# Substitutions in a minibinder against a carboxymuconolactone decarboxylase family protein

The target is a carboxymuconolactone decarboxylase family protein from Actinomycetes.

Target sequence: MPPCAHSAAPDAGPGTPDRPITSTTISLVQLRAGQIVGSTYLAILHAGNLRTAGESEERIAAVATWRDAPYFTDAERAALALVEAVLRPGGAG

Starting binder sequence: SSSEEEVERKLDELIERFERLVERIERSGRPLTSEEEARLVKVFRSLVVLDVRFLRGPGSVSLEEIREVERALDALIEMYERRR

All structures and binding outcomes here come from computation, not from experiment.

## 1. V52A/L55E

In the binder's second helix, Val52 packs against target Val86 and Leu87, and Leu55 against target Val37 and Leu42. Substituting both is expected to reduce affinity sharply. The binder shifts, Ala52 only grazes Leu87, and Glu55 finds no stable partner. A carboxylate probably suits this nonpolar patch poorly, though the two effects are not separated.

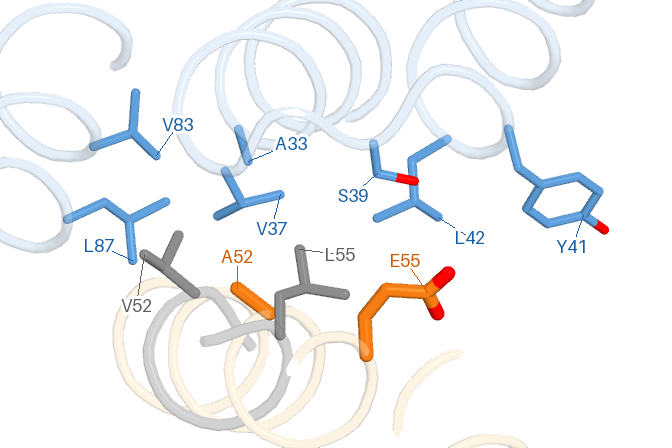
V52A/L55E near target Val37, Leu42 and Leu87, with old side chains gray, new ones orange and target residues blue. Dashes in these pictures mark polar contacts in a single prediction; a bond that most other predictions lack is treated as absent in the text.

## 2. E26F

Glu26, in the binder's first helix, touches target Thr22 and hydrogen-bonds to Ser23, including its backbone. With phenylalanine, affinity is expected to fall steeply. No reliable binding arrangement emerges, plausibly because the ring cannot replace those hydrogen bonds.

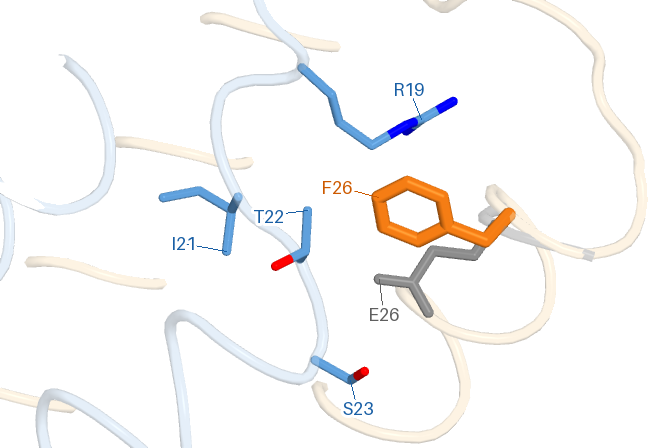
E26F overlaid on the parent's pose, by target Thr22 and Ser23.

## 3. E37F/V48Y

Binder Glu37 rests on target Pro20, while binder Val48 sits among target Val29, Leu82 and Val83. A large reduction in affinity is expected. The complex cannot be modelled with confidence. Tyrosine may be too bulky for the valine's site, but Phe37 could also be responsible.

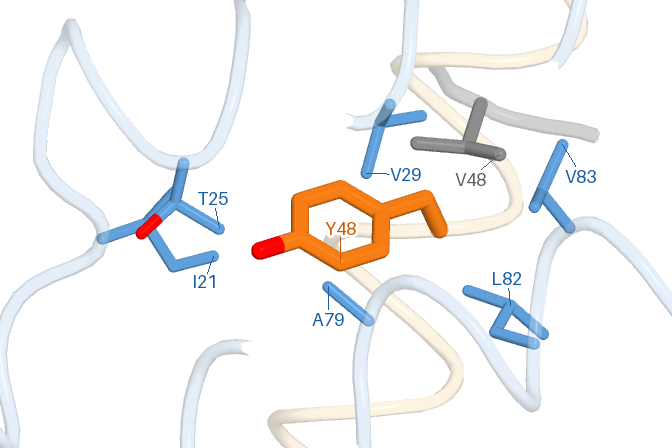
V48Y near target Val29, Leu82 and Val83.

## 4. E19T

Glu19, in the binder's first helix, lies against target Ile26. This substitution is expected to enhance affinity. Thr19 keeps the contact, and its small, uncharged side chain may be a better neighbor for isoleucine. This design becomes the parent sequence.

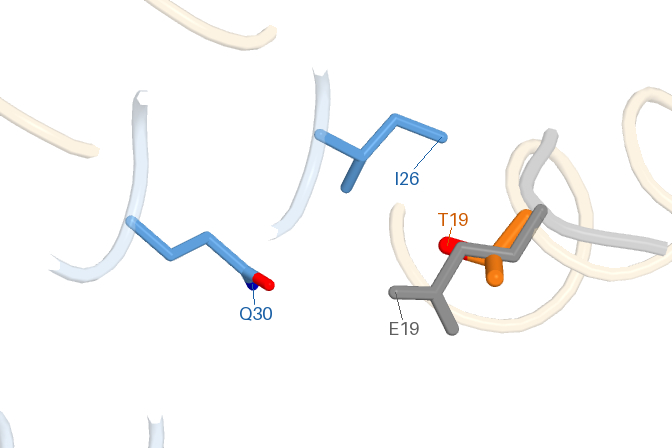
E19T beside target Ile26 and Gln30.

## 5. F44M

Phe44, in the binder's second helix, covers target Ile21, Ile26, Val29 and Ala79. Here methionine is expected to reduce affinity greatly. Met44 trades Val29 for Thr25. Binder Leu40 and Val41 gain target Ile21, but binder Thr19 and Val22 lose target Ile26, and binder Glu37 loses Pro20. The cost may lie in this wider repacking.

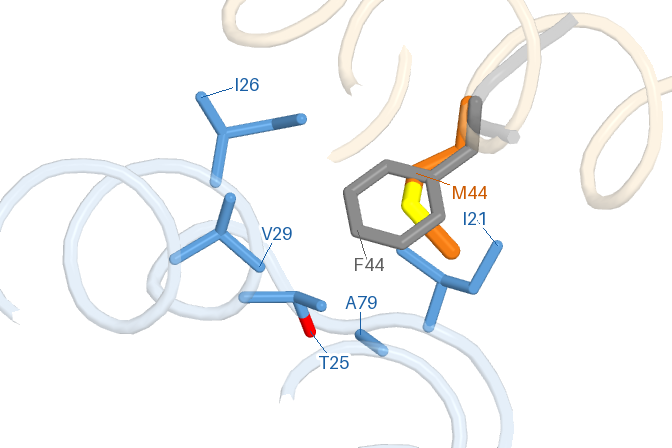
F44M among target Ile21, Thr25, Ile26, Val29 and Ala79.

## 6. V22P

Binder Val22 packs against target Thr22, Ser23 and Ile26. Expected affinity drops drastically with proline. The binder has no dependable placement, probably because proline, lacking a backbone NH, disrupts the first helix.

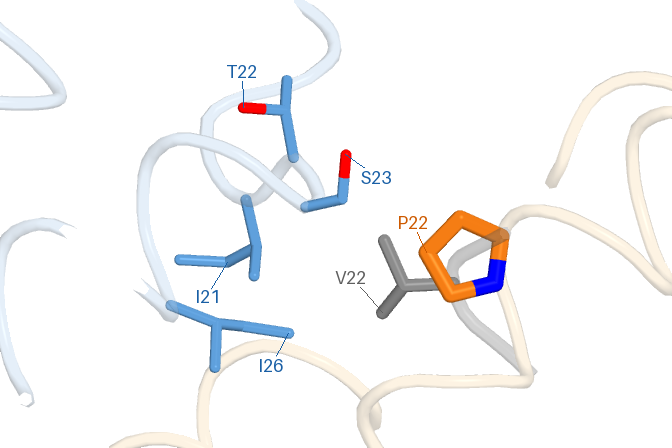
V22P overlaid on the parent's pose, near target Thr22, Ser23 and Ile26.

## 7. E8R/R30V

Neither Glu8, in the binder's first helix, nor Arg30, in the following loop, consistently touches the target. The pair is expected to reduce affinity. The new residues also stay clear, while binder Phe44 loses target Val29 and binder Val48 loses Val83. Any effect is presumably indirect.

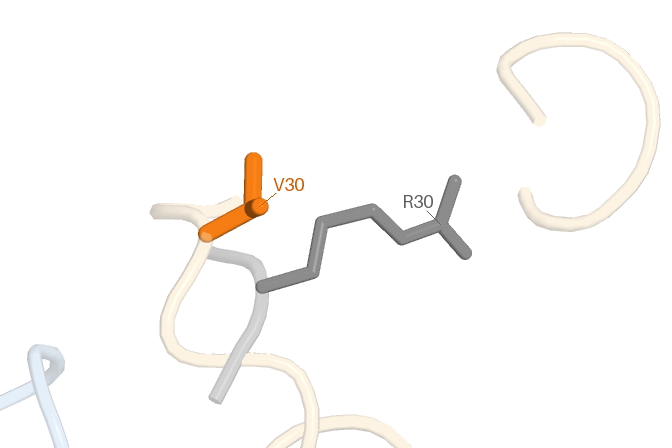
R30V, with no target residue close enough to show.

## 8. E37D/V52A

Binder Glu37 contacts target Pro20, and binder Val52 meets target Val86 and Leu87. This design is expected to leave affinity about unchanged, and is not kept. Asp37 scarcely reaches Pro20 and binder Phe44 loses target Val29, but Ala52 retains both partners. Alanine's tolerance here suggests that Glu55 was the main problem in design 1.

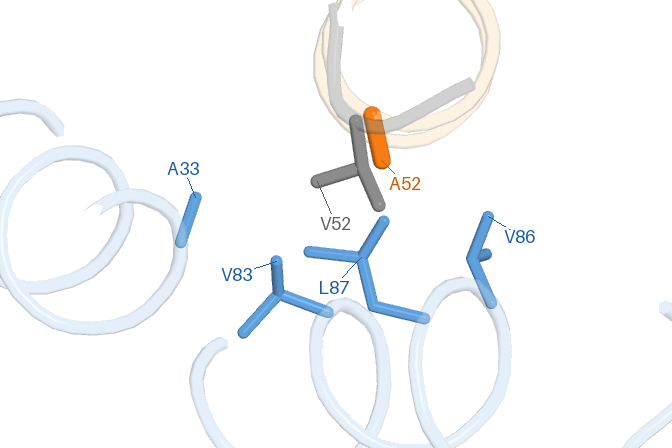
V52A near target Val86 and Leu87.

## 9. R30V/V52A

Binder Arg30 has no lasting target contact, whereas binder Val52 packs on target Val86 and Leu87. Together these substitutions are expected to enhance affinity. Val30 stays off the interface and Ala52 keeps both contacts. Binder Arg56 exchanges its packing on target Leu87 for a hydrogen bond to the Val86 backbone, and binder Phe44 loses target Val29. Alanine may permit a closer approach, but neither substitution is tested alone. Both enter the parent sequence.

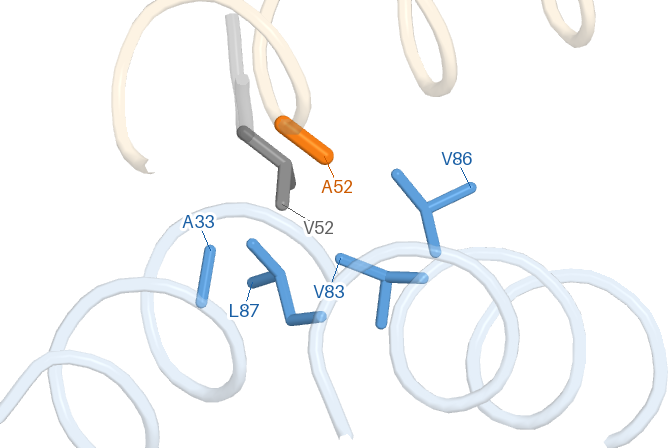
V52A with target Ala33, Val83, Val86 and Leu87.

## 10. F44M/A52Y

Binder Phe44 now touches target Ile21, Thr25, Ile26 and Ala79, and binder Ala52 touches target Val86 and Leu87. The expected result is a severe reduction in affinity. No convincing complex forms. Tyrosine may crowd a site where alanine suffices, although Met44 could contribute.

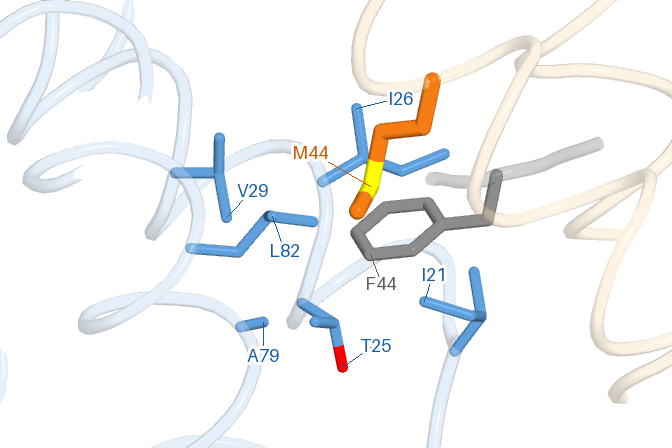
F44M near target Ile21, Thr25, Ile26 and Ala79.

## 11. D51N

Asp51, in the binder's second helix, makes no persistent target contact. Little change in affinity is expected, and the parent sequence stays. Asn51 also lacks a partner, though binder Leu40 gains target Ile21. The charge seems unimportant in this background.

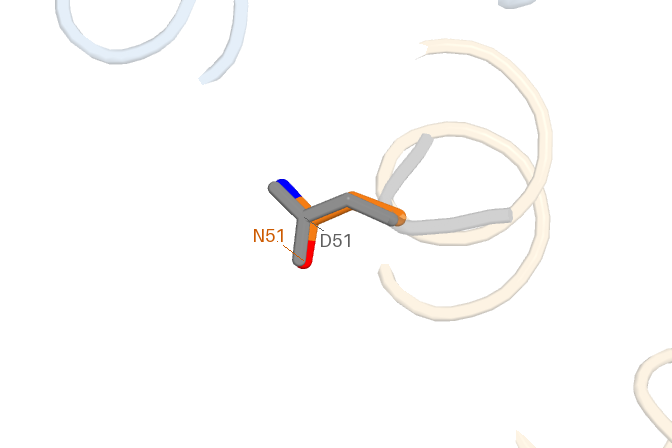
D51N, with no target residue near enough to draw.

## 12. V49A

Binder Val49 packs against target Leu82 and Val86. Trimming it is expected to reduce affinity. Ala49 reaches only Val86, suggesting that valine's methyl groups are needed to span this helical surface.

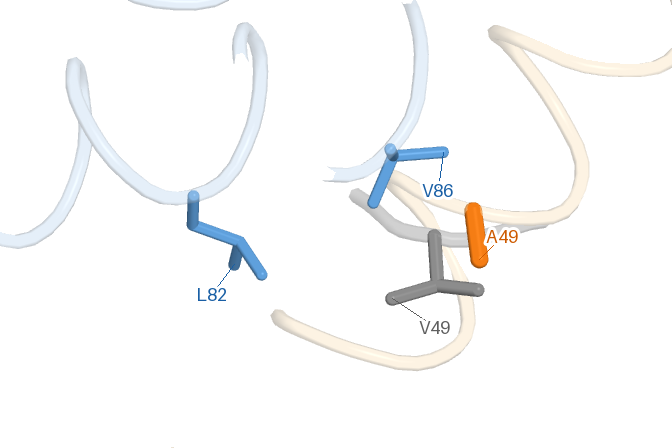
V49A facing target Leu82 and Val86.

## 13. L40W

Leu40, in the binder's second helix, only brushes target Ile21. Tryptophan is expected to reduce affinity substantially. It packs on target Pro20 and Ile21, but binder Thr19 loses target Ile26. The large ring may disturb how the first helix sits.

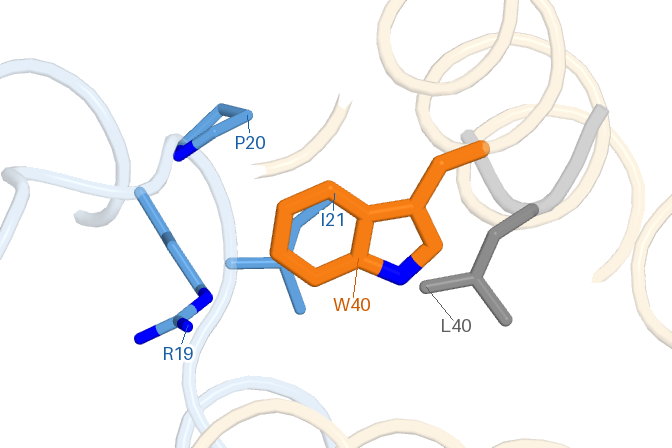
L40W by target Arg19, Pro20 and Ile21.

## 14. L40Y

The same binder leucine, lightly touching target Ile21, becomes tyrosine. A steep loss of affinity is expected. Tyr40 packs on Ile21 and hydrogen-bonds to its backbone, yet binder Thr19 again loses target Ile26. Both aromatics add local contact, so their bulk probably costs more than it earns.

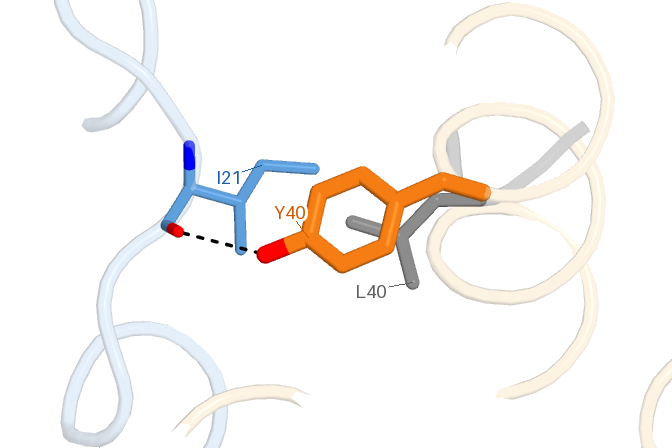
L40Y beside target Ile21.

## 15. E23M

Glu23, in the binder's first helix, is in marginal contact with target Ser23. Methionine is expected to reduce affinity heavily. The binder's placement becomes uncertain, which so light a contact does not explain.

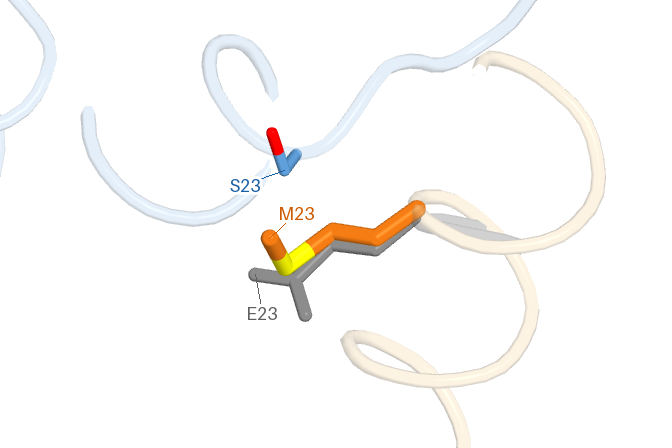
E23M overlaid on the parent's pose, by target Ser23.

## 16. V48N

Binder Val48 nestles among target Val29, Leu82 and Val83. With asparagine, much lower affinity is expected. No trustworthy pose remains, likely because an amide finds few hydrogen-bond partners among these nonpolar side chains.

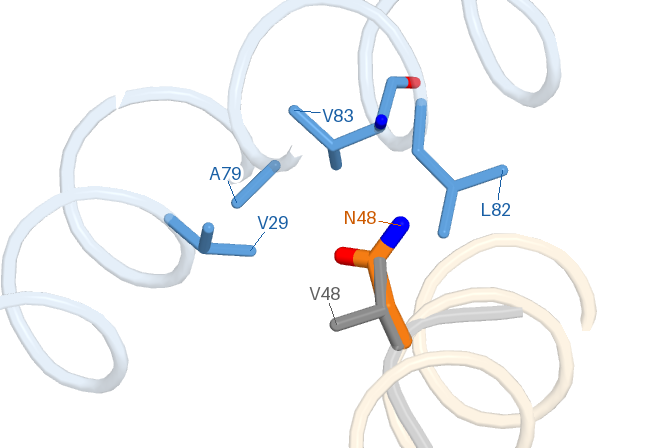
V48N overlaid on the parent's pose, near target Val29, Leu82 and Val83.

## 17. V22A/E26F

Binder Val22 contacts target Thr22, Ser23 and Ile26, and binder Glu26 touches target Thr22 and hydrogen-bonds to Ser23. This design is expected to reduce affinity markedly. The binding mode is unresolved. E26F did as much alone in design 2, so little can be inferred about Ala22.

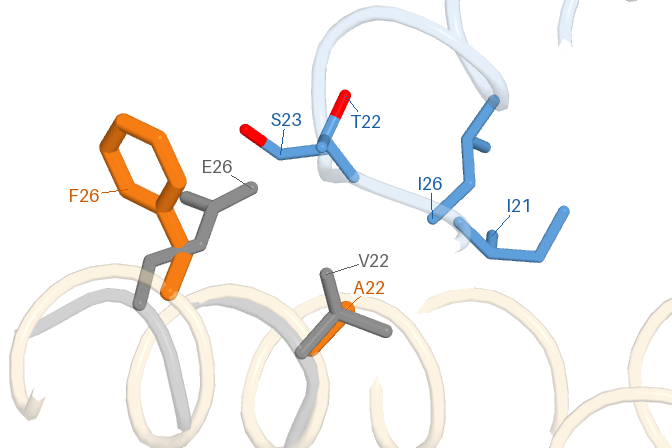
V22A/E26F overlaid on the parent's pose, near target Thr22, Ser23 and Ile26.

## 18. V22E/V48I

Binder Val22 lies on target Thr22, Ser23 and Ile26, and binder Val48 on target Val29, Leu82 and Val83. Expected affinity holds roughly level, and the parent sequence is retained. Glu22 packs along target Ile21, Thr22 and Ser23, and both it and binder Glu26 form salt bridges with target Arg19. Ile48 adds target Ala79. Target Ile26 gains binder Ile15 but loses binder positions 18, 19 and 22, so gains and losses may cancel.

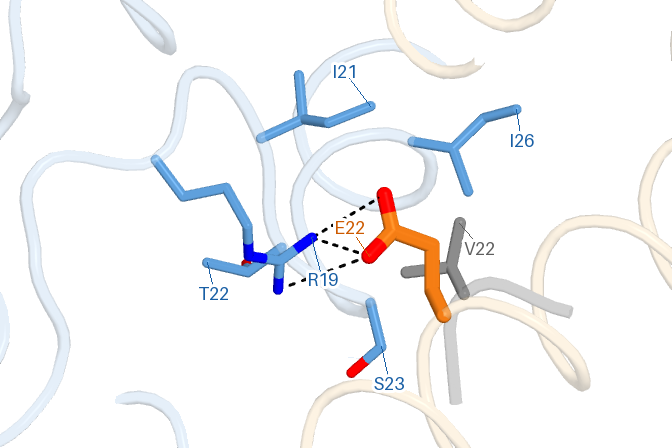
V22E near target Arg19, Ile21, Thr22, Ser23 and Ile26.

## 19. E8R/F44M

Binder Glu8 has no stable target partner, while binder Phe44 packs on target Ile21, Thr25, Ile26 and Ala79. The combination is expected to enhance affinity, and becomes the parent sequence. Arg8 stays off the interface, and Met44 keeps all those partners except Thr25. Binder Ile15 replaces Thr19 on target Ile26, while binder Thr19 and Glu26 pack on target Ser23, with Glu26 leaving Thr22. Both substitutions appeared in poorer designs, so their value seems to depend on the surrounding sequence. The contacts do not show which helps.

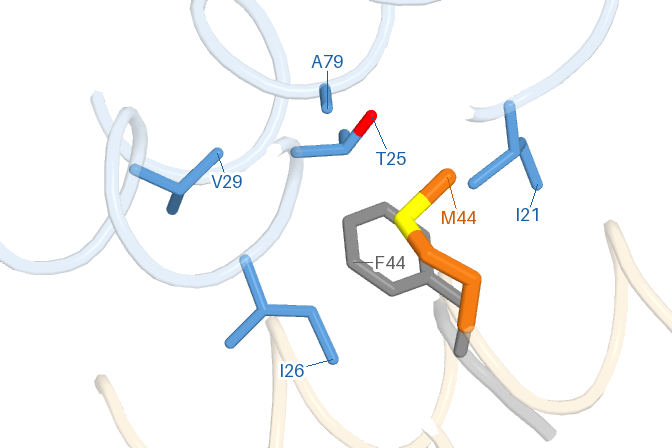
F44M with target Ile21, Thr25, Ile26, Val29 and Ala79.

## What the predictions favor

Design 19 is the best overall, carrying E8R/E19T/R30V/F44M/V52A. Its interface is modelled confidently, and it is expected to have much higher affinity than the starting binder.

Final binder sequence: SSSEEEVRRKLDELIERFTRLVERIERSGVPLTSEEEARLVKVMRSLVVLDARFLRGPGSVSLEEIREVERALDALIEMYERRR

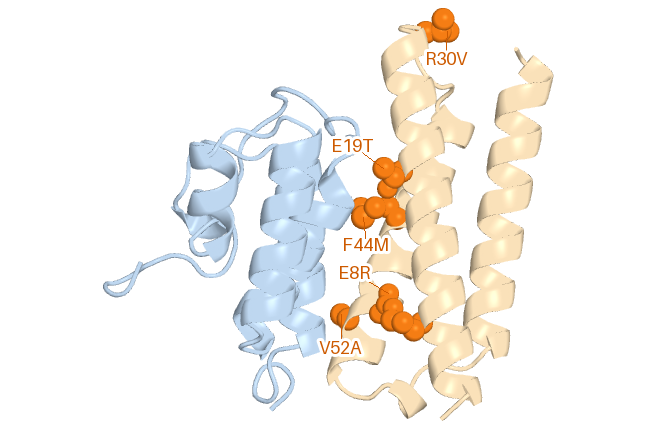
The final complex, with the target pale blue, the binder pale orange and substituted side chains as orange spheres.

The predictions favor nonpolar side chains of modest size along the binder's second helix. Val48 meets target Val29, Leu82 and Val83, with isoleucine tolerated alongside V22E. Val49 spans target Leu82 and Val86, Ala52 fits against Val86 and Leu87, and Leu55 covers Ala33 and Leu42. At the edges, binder Asp51 hydrogen-bonds to target Gln30, and binder Arg56 to the Val86 backbone.

Target Ile21 and Ile26 take hydrophobic partners, chiefly binder Phe18 and, depending on background, phenylalanine or methionine at 44. The target loop around Ser23 favors hydrogen bonds from binder Glu26, supported by Thr19, Val22 and Glu23.

The predictions disfavor aromatics at binder positions 26 and 40, proline at 22, methionine at 23, asparagine at 48 and alanine at 49. Tyrosine at 48 or 52 and glutamate at 55 also look risky, though each is tested only in a pair.